Scientist: The target is the sulfur carrier subunit of molybdopterin synthase from Bacillaceae. Its site spans several strands, part of a helix and neighboring loops. The binder is an antibody Fv, numbered sequentially along each chain.

Target: MIKVLLFAHLKDALGKEEVSIDAAGLTIAAVKEKLAADFKLEGLDAVMAAVNEEFADEDTVVTDGDIVAFIPPVSGG

Starting design: VH: QVQLVQSGAEVKKPGASVKVSCKAFGYDFTFEFTHWVRQAPGQGLEWVGWIIAQIGLTNYAQKFQGRVTMTRDTSISTAYMELSRLRSDDTAVYYCARGNIRILALDIWGQGTMVTVSS VL: DIQMTQSPSSVSASVGDRVTIACRASESIGSYLNWYQQRPGKAPQLLIYAASTLQSGVPSRFSGSGSGTDFTLTINSLQPEDFATYYCQQAGTLTTTFGGGTKLEIK

This is the structural model for those sequences.
């Protein structure tokens, strides 16, 4: 299980600031796909990702107990 | 009322460290950026870095990498900036500001903290 | 990092004048450009975000325009309280940068 923190429009879309999902062993890219599918979330393509207290790229693998944040301050759209 | 209140002025010697606090009122501090911006006497604004309090993620200007540490205590809605190995050209007013994540702008500013570095 | 160049560095004008301040980014930042006013001895205040959107409480004589690399702040019918320094700021990347400032002096 990982905890996903949601900010700005992502938080508004779900009405929650966090969700827990069964995604240990997935990459950040795969976590984004799972959230999009499971919660019908849009807007995950351009977000900044962090795992625990560090920036993460699309290839970063998450492990059980990780805290993942998706933060939409990235320009472009 | 939404505001940021900073700790008082500091006088330091070269080689010391300083830690400035910034307490948030009237908004959910944990889900916004908190930025630090400094201004030397008679000079322009210089971005130091930001922290996102909920996760503790930081990002620092290259100039300050290795000398600045930004932290927070979410239980008292307070952000901190610590600058080490001070030198005279670190003399400045240090501002904290809310980086409003929805508009991507610094919409609330603290009153500033004067840090003077002199021998 | 994206370099922000403001011009002019200072300007003198009379009450009632129209003043234009320019800001140039070293690479495209879309519309992610903010303007701040700083009166002497005070903290900066947000005037405009997203290149052209006025912050709540900002008088309509202020306006912003531009996209990409070239941006302007315009003050129509300059007032005595507009004596201040103005800064642009790019917000298009994770590292943000300010322009060097434009000091507006009232004749």
């Amino acid at each position: 299980m990982i905890k996903v923190l949601l900010f700005a429009h992502l938080k508004d879309a779900l009405g929650k600031e966090e969700v827990s999902i069964d995604a240990a062993g997935l990459t950040i890219a795969a976590v984004k796909e799972k959230l999009a599918a499971d919660f019908k979330l849009e807007g995950l393509d351009a977000v900044m990702a962090a795992v625990n207290e560090e920036f993460a790229d699309e290839d970063t693998v998450v492990t059980d107990g990780d805290i993942v944040a998706f933060i939409p301050p990235v320009s472009g759209g | 009322q939404v505001q940021l209140v900073q700790s008082g002025a500091e006088v330091k010697k070269p080689g010391a460290s300083v830690k400035v606090s910034c307490k948030a009122f009237g908004y959910d501090f944990t889900f916004e950026f908190t930025h630090w911006v400094r201004q030397a006497p008679g000079q322009g604004l210089e971005w130091v870095g930001w922290i996102i309090a909920q996760i503790g993620l930081t990002n620092y200007a290259q100039k300050f990498q290795g000398r600045v540490t930004m932290t927070r205590d979410t239980s008292i809605s307070t952000a901190y900036m610590e600058l080490s190995r001070l030198r005279s050209d670190d003399t400045a007013v240090y501002y904290c500001a809310r980086g409003n994540i929805r508009i991507l702008a610094l919409d609330i500013w603290g009153q500033g903290t004067m840090v003077t570095v002199s021998s | 990092d994206i370099q922000m160049t403001q011009s002019p560095s200072s300007v003198s004008a009379s009450v009632g004048d129209r003043v234009t301040i320019a800001c140039r980014a070293s690479e495209s930042i879309g519309s992610y450009l903010n303007w701040y006013q700083q009166r002497p001895g005070k903290a900066p205040q947000l005037l405009i975000y997203a290149a052209s959107t006025l912050q709540s409480g900002v008088p309509s004589r202020f306006s912003g325009s531009g996209s990409g690399t070239d941006f302007t702040l315009t003050i129509n019918s300059l007032q005595p309280e507009d004596f201040a320094t103005y800064y642009c700021q790019q917000a298009g990347t994770l590292t943000t940068t300010f322009g060097g400032g434009t000091k507006l002096e009232i004749k």

Colleague: Every structure and effect on binding here is a computed guess, presumably reasonable, but never measured.

Scientist: The template, our best design so far, begins as that Fv. Round one puts methionine in place of heavy-chain Phe31, which touches target Phe7 and Glu17, and valine in place of light-chain Leu94, on target Met48 and Phe55. Does it bind more tightly?

Colleague: No, predicted binding is essentially unchanged, so the template stays. Methionine keeps both partners, while valine keeps only target Met48.

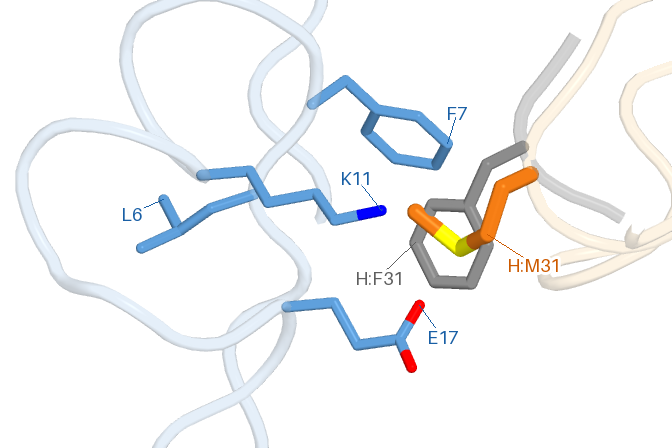
Methionine (orange) in place of heavy-chain Phe31 (gray), beside target Phe7 and Glu17 (blue). The close-ups each come from a single predicted structure, whose polar contacts are dashed; some don't hold up in repeat predictions, and the text doesn't count them.

Scientist: Next, the heavy chain takes tyrosine in place of Phe33, which grazes target Ile71; glutamine in place of Ile55, on target Leu5, Asn52 and Ala69; and methionine in place of Arg102, which touches target Ala8 and salt-bridges Asp12. How does that compare?

Colleague: It is predicted to bind far worse, with no reliable placement. Losing the salt bridge or putting a polar group against nonpolar residues could be responsible.

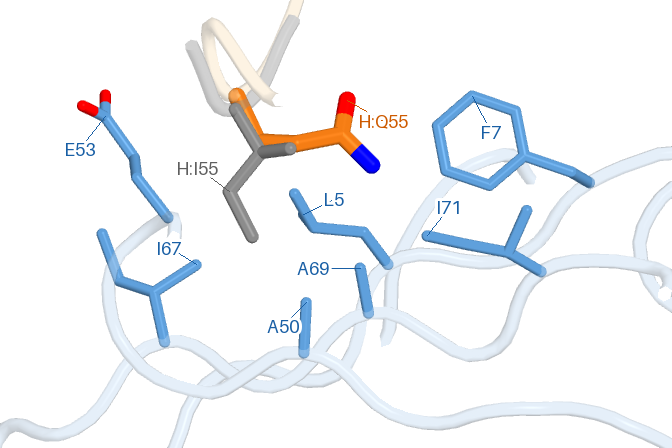
Glutamine in place of heavy-chain Ile55, near target Leu5 and Ala69.

Scientist: Consider alanine in place of heavy-chain Leu57, which covers target Met48, Ala50, Glu54 and Phe55, with threonine in place of light-chain Tyr32, against target Ser75. Briefly, the effect on binding?

Colleague: Severely impaired, in the prediction, and the complex is uncertain. Both side chains shrink, probably giving up packing.

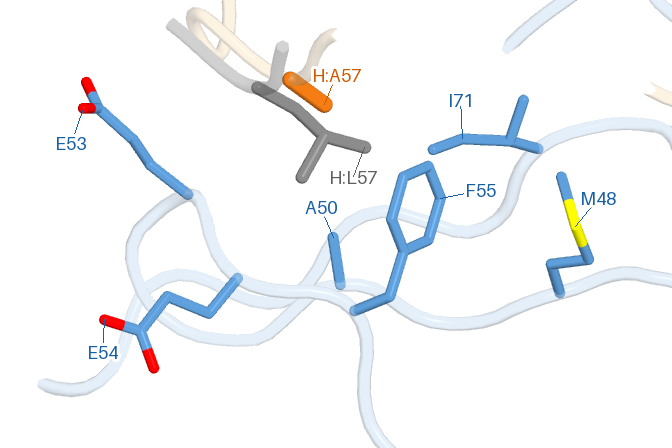
Alanine in place of heavy-chain Leu57, near target Ala50 and Phe55.

Scientist: Now leucine in place of heavy-chain Ile55, by target Ala69, with arginine in place of heavy-chain Leu57 and isoleucine in place of light-chain Leu94, both on target Met48 and Phe55. Stronger, weaker or no change?

Colleague: Weaker, as modelled, without a trustworthy arrangement. Arginine may be costly to bury, though the other substitutions also change shape.

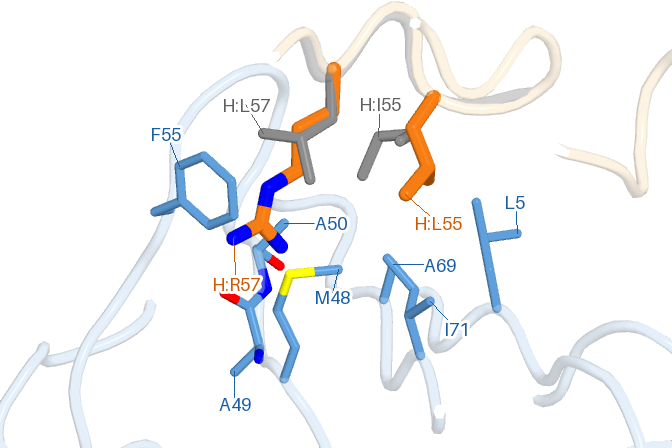
Arginine and leucine in place of heavy-chain Leu57 and Ile55, overlaid on the template's pose near target Phe55 and Ala69.

Scientist: The heavy chain gets methionine in place of Thr30, which brushes target Phe7; valine in place of Gln54, which brushes target Leu5 and Phe7; and glutamine in place of Ile55, on target Leu5, Asn52 and Ala69. True or false: binding weakens?

Colleague: True, the predicted loss is large, and no dependable contacts emerge. Glutamine at heavy-chain 55 is again a suspect, but has not appeared alone.

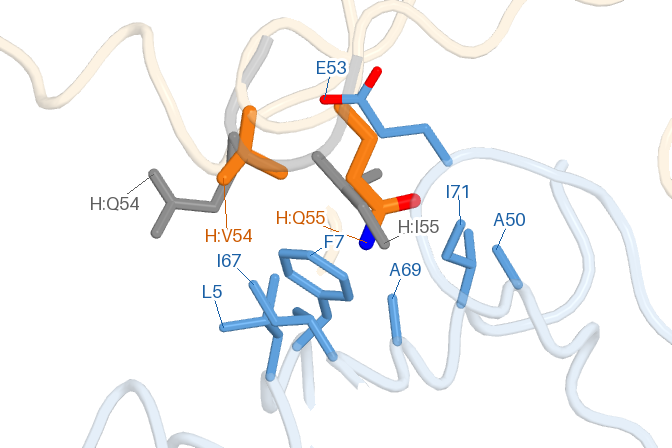
Glutamine and valine in place of heavy-chain Ile55 and Gln54, near target Leu5 and Phe7.

Scientist: What is the expected effect of tyrosine in place of heavy-chain Ile55 and isoleucine in place of heavy-chain Leu57, whose respective partners include target Ala69 and Ala50?

Colleague: Binding is expected to diminish greatly. The geometry is unresolved, but a ring or an earlier branch may fit poorly against these strands.

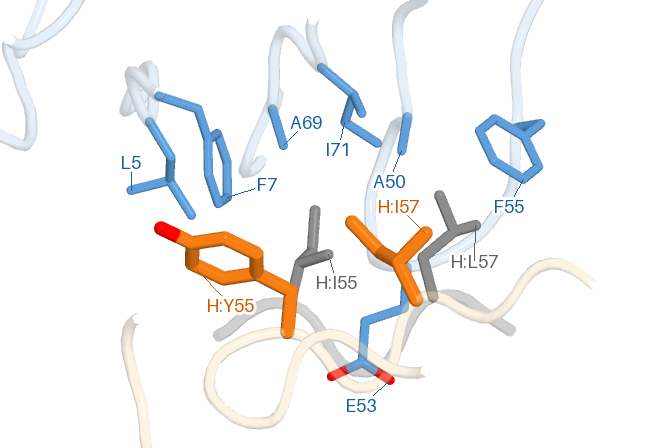
Isoleucine and tyrosine in place of heavy-chain Leu57 and Ile55, near target Ala50 and Ala69.

Scientist: Take tyrosine in place of heavy-chain Arg102, the partner of target Ala8 and Asp12, and arginine in place of light-chain Leu94, on target Met48 and Phe55. Is binding tighter?

Colleague: Yes, it is predicted to be tighter, and both substitutions enter the template. Tyrosine lies against target Ala8, His9 and Asp12, hydrogen-bonding to Asp12, while heavy-chain Ile101 gains target Ala8. Arginine keeps leucine's partners. Ring packing plus a hydrogen bond may outweigh the salt bridge, but either substitution could supply the gain.

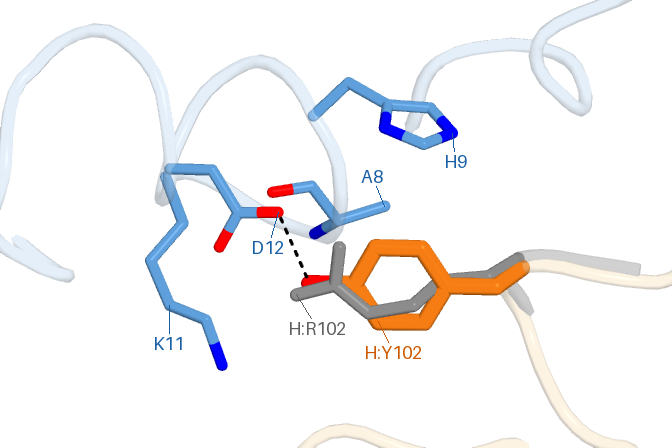
Tyrosine in place of heavy-chain Arg102, beside target Ala8, His9 and Asp12.

Scientist: Next comes valine in place of heavy-chain Ile55, now on target Asn52, Ile67 and Ala69. The light chain takes phenylalanine in place of Tyr32, which skims target Val74, and methionine in place of Thr93, which lacks a consistent partner. How does this compare?

Colleague: It binds better in the prediction, and all three carry forward. Valine meets target Phe7 and Ala69; phenylalanine, target Val74, Gly76 and Gly77; methionine, target Met48, Pro72 and Pro73. Wider nonpolar coverage of the target's tail plausibly helps.

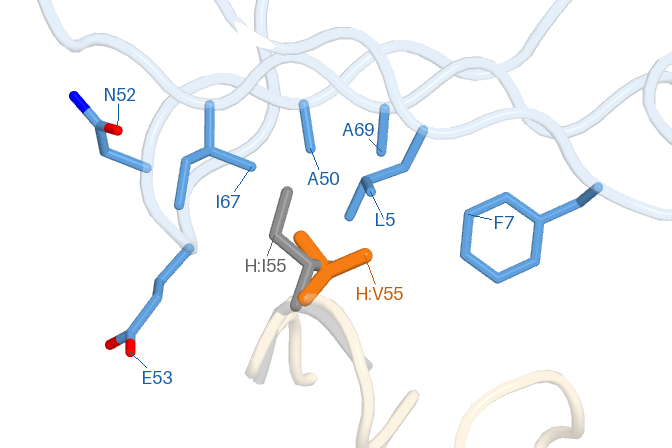
Valine in place of heavy-chain Ile55, near target Phe7 and Ala69.

Scientist: Then lysine in place of heavy-chain Gln54, which scarcely reaches target Leu5 and Phe7, and isoleucine in place of heavy-chain Val55, on target Phe7 and Ala69. In brief?

Colleague: Predicted binding improves, and this becomes the template. Lysine rests on target Leu5 and Phe7, perhaps through its long hydrocarbon stem, while isoleucine keeps target Ala69. Their contributions are not separated.

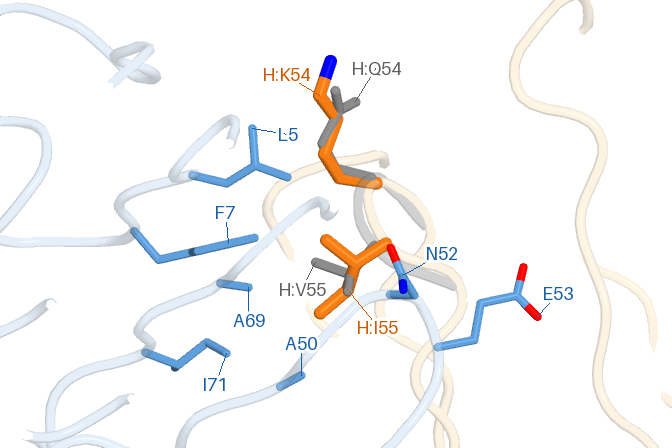
Isoleucine and lysine in place of heavy-chain Val55 and Gln54, near target Leu5, Phe7 and Ala69.

Scientist: Sort this round as stronger, weaker or unchanged: valine in place of both heavy-chain Leu104, on target Val74, and light-chain Arg94, on target Met48 and Phe55.

Colleague: Much weaker, as computed. The valines only graze target Val74 and Met48, respectively, and light-chain Met93 loses target Met48. Short reach is a likely cause, though valine at light-chain 94 is tolerated in round one's setting.

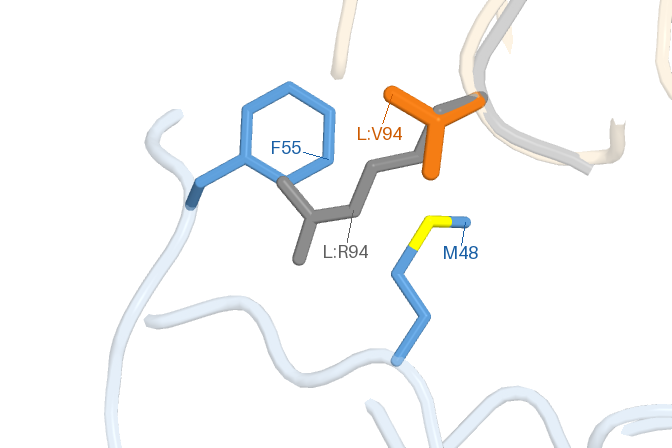
Valine in place of light-chain Arg94, beside target Met48 and Phe55.

Scientist: True or false: binding weakens with valine in place of heavy-chain Ile55, on target Ala69, and histidine in place of light-chain Arg94, on target Met48 and Phe55?

Colleague: False; predicted binding barely shifts, and the template stays. Both retain those partners, which may explain the tolerance, and valine adds target Phe7.

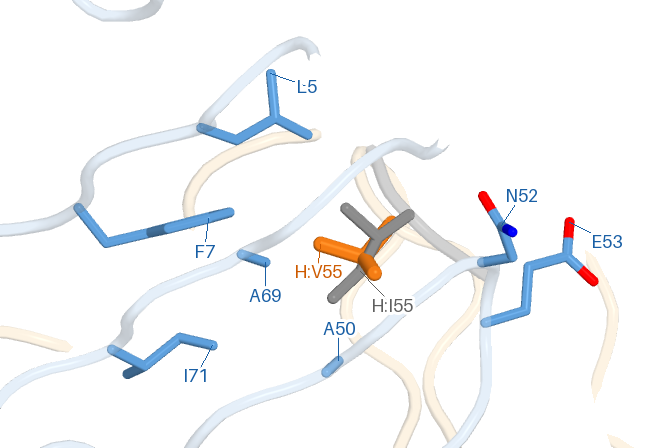
Valine in place of heavy-chain Ile55, near target Phe7 and Ala69.

Scientist: Suppose tyrosine goes in place of heavy-chain Phe31, on target Phe7 and Glu17. The light chain takes asparagine in place of Met93, on target Met48, Pro72 and Pro73, and isoleucine in place of Arg94, on target Met48 and Phe55. What should I expect?

Colleague: Expect sharply diminished binding. Tyrosine adds a hydrogen bond to target Glu17 and asparagine one to target Ser75, but methionine's packing disappears and isoleucine misses target Phe55. The new bonds apparently cannot repay the lost packing.

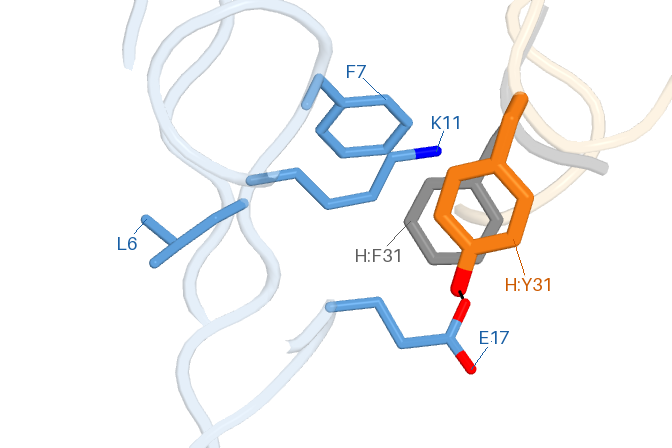
Tyrosine in place of heavy-chain Phe31, beside target Phe7 and Glu17.

Scientist: Does binding tighten with tryptophan in place of heavy-chain Ile55, against target Ala69, and leucine in place of light-chain Met93, against target Met48 and both prolines?

Colleague: No; it is predicted to be far weaker, with no credible docking. Tryptophan may be too bulky, echoing the round with tyrosine there, though leucine could contribute.

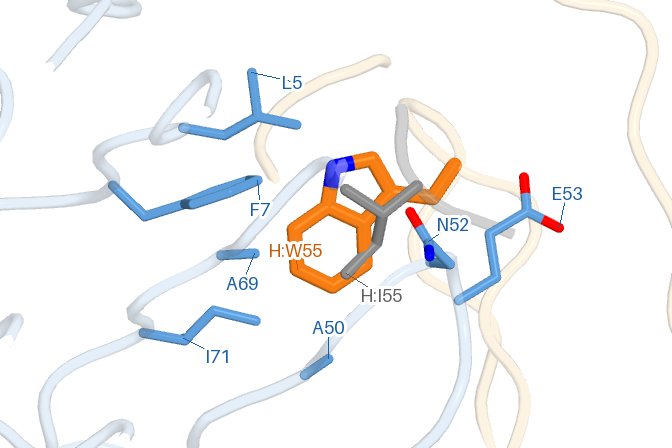
Tryptophan in place of heavy-chain Ile55, near target Leu5 and Ala69.

Scientist: The heavy chain now gets valine in place of Ile55, on target Ala69, and phenylalanine in place of Leu57, on target Ala50, Glu54 and Phe55. How does it compare with the template?

Colleague: Modelled binding is far worse. Phenylalanine keeps those partners and adds target Glu53, but heavy-chain framework Arg72 loses its salt bridge to that glutamate, and valine makes only glancing contact. Since valine is tolerated earlier, I suspect the ring disturbs this patch.

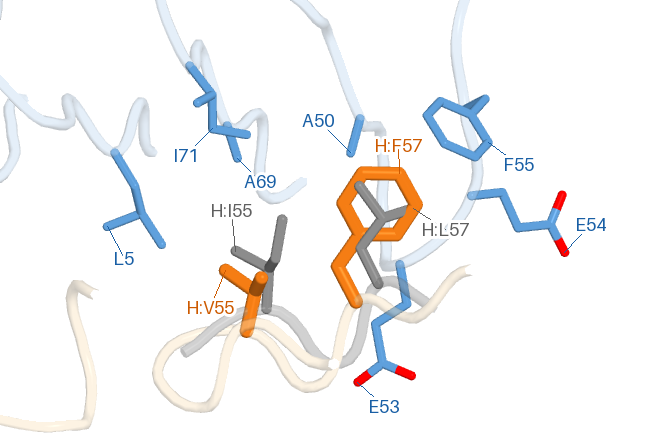
Phenylalanine and valine in place of heavy-chain Leu57 and Ile55, near target Glu53, Phe55 and Ala69.

Scientist: Briefly, what about tryptophan in place of heavy-chain Lys54, on target Leu5 and Phe7, with valine in place of light-chain Met93, on target Met48, Pro72 and Pro73?

Colleague: That greatly impairs predicted binding. Tryptophan adds target Glu17 and Glu18, valine misses target Pro72, and heavy-chain Phe33 trades target Met48 for Ile71. The contacts do not readily explain so large a loss.

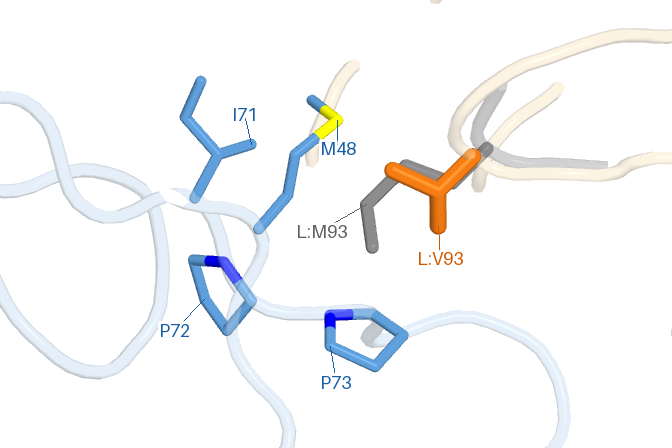
Valine in place of light-chain Met93, near target Met48, Pro72 and Pro73.

Scientist: Take phenylalanine in place of heavy-chain Ile52, on target Phe7 and Ile71. Add isoleucine in place of light-chain Met93, on target Met48 and the prolines, and leucine in place of light-chain Arg94, on target Met48 and Phe55. Stronger, weaker or unchanged?

Colleague: Far weaker, by prediction. Phenylalanine keeps only target Phe7, isoleucine meets target Ile71 and Pro73, and leucine retains arginine's partners. Heavy-chain Phe33 and Trp50 lose target Met48, and heavy-chain Ile55 loses target Ala69, suggesting a wider disruption.

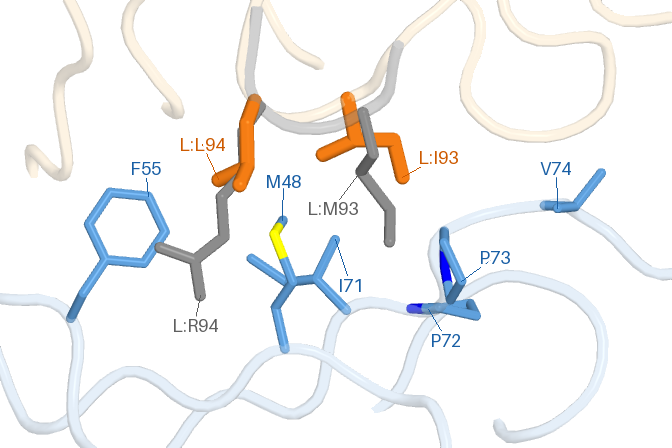
Isoleucine and leucine in place of light-chain Met93 and Arg94, near target Met48, Phe55 and Pro73.

Scientist: True or false: binding weakens with isoleucine in place of heavy-chain Asn59, on target Phe55, and aspartate in place of heavy-chain Leu104, on target Val74?

Colleague: True, computed binding is weaker. Both contacts persist, but heavy-chain Ile101 loses target Ile71, and light-chain Met93 loses target Met48 and Pro72. A charge against nonpolar valine is plausibly unfavorable.

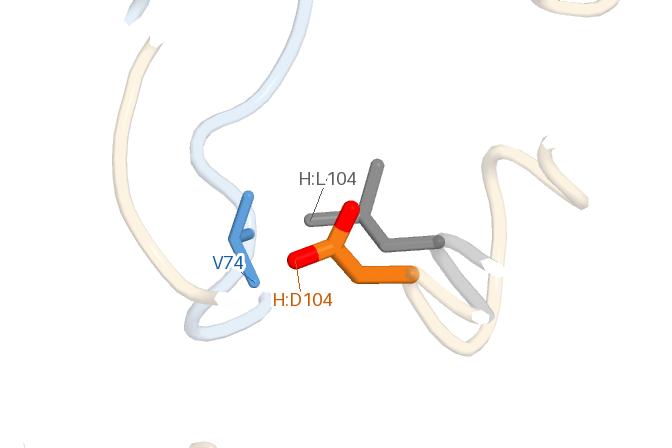
Aspartate in place of heavy-chain Leu104, beside target Val74.

Scientist: Consider arginine in place of heavy-chain Phe31, on target Phe7 and Glu17; lysine in place of heavy-chain Leu57, on target Ala50, Glu54 and Phe55; and tyrosine in place of light-chain Phe32, on target Val74. The expected effect?

Colleague: Binding is expected to fall steeply, and the placement is unreliable. Despite nearby glutamates, positive charges may be poor replacements for hydrophobic packing here.

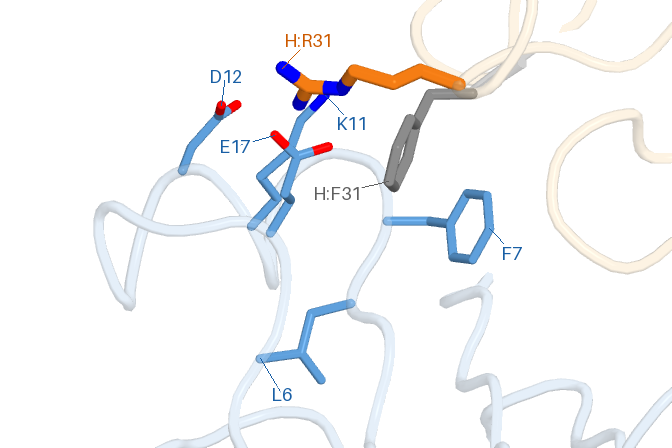
Arginine in place of heavy-chain Phe31, overlaid on the template's pose near target Phe7 and Glu17.

Scientist: Which design ranks best overall?

Colleague: The round-nine template, predicted to bind far better than the start, with a confidently modelled interface. It differs by heavy-chain Lys54 and Tyr102 and light-chain Phe32, Met93 and Arg94.

Its sequence: VH: QVQLVQSGAEVKKPGASVKVSCKAFGYDFTFEFTHWVRQAPGQGLEWVGWIIAKIGLTNYAQKFQGRVTMTRDTSISTAYMELSRLRSDDTAVYYCARGNIYILALDIWGQGTMVTVSS VL: DIQMTQSPSSVSASVGDRVTIACRASESIGSFLNWYQQRPGKAPQLLIYAASTLQSGVPSRFSGSGSGTDFTLTINSLQPEDFATYYCQQAGMRTTTFGGGTKLEIK

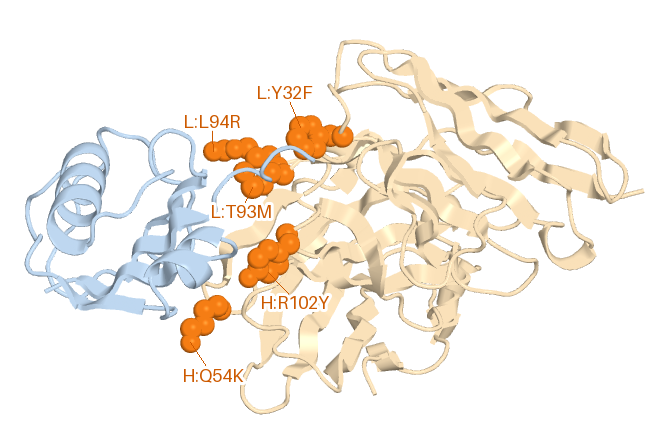
The final complex, with the target pale blue, the binder pale orange and side chains differing from the start as orange spheres.

Scientist: What does this target want from a binder?

Colleague: The predictions favor closely fitted, mostly nonpolar packing. Heavy-chain Phe31, Ile52, Lys54 and Ile101 surround target Phe7, while heavy-chain Trp50 and light-chain Arg94 cover target Met48 and Phe55, with histidine apparently able to replace that arginine. Light-chain Met93 reaches the target's prolines, and heavy-chain Leu104 and light-chain Phe32 cover target Val74. Polar links join heavy-chain Tyr102 to target Asp12 and heavy-chain Arg72 to target Glu53.

They also favor isoleucine or valine at heavy-chain 55 and leucine at heavy-chain 57. They argue against rings or polar groups at those two positions, replacing light-chain Met93, and shortening or charging heavy-chain 104. Because the substitutions come in groups, each single-position preference remains an inference.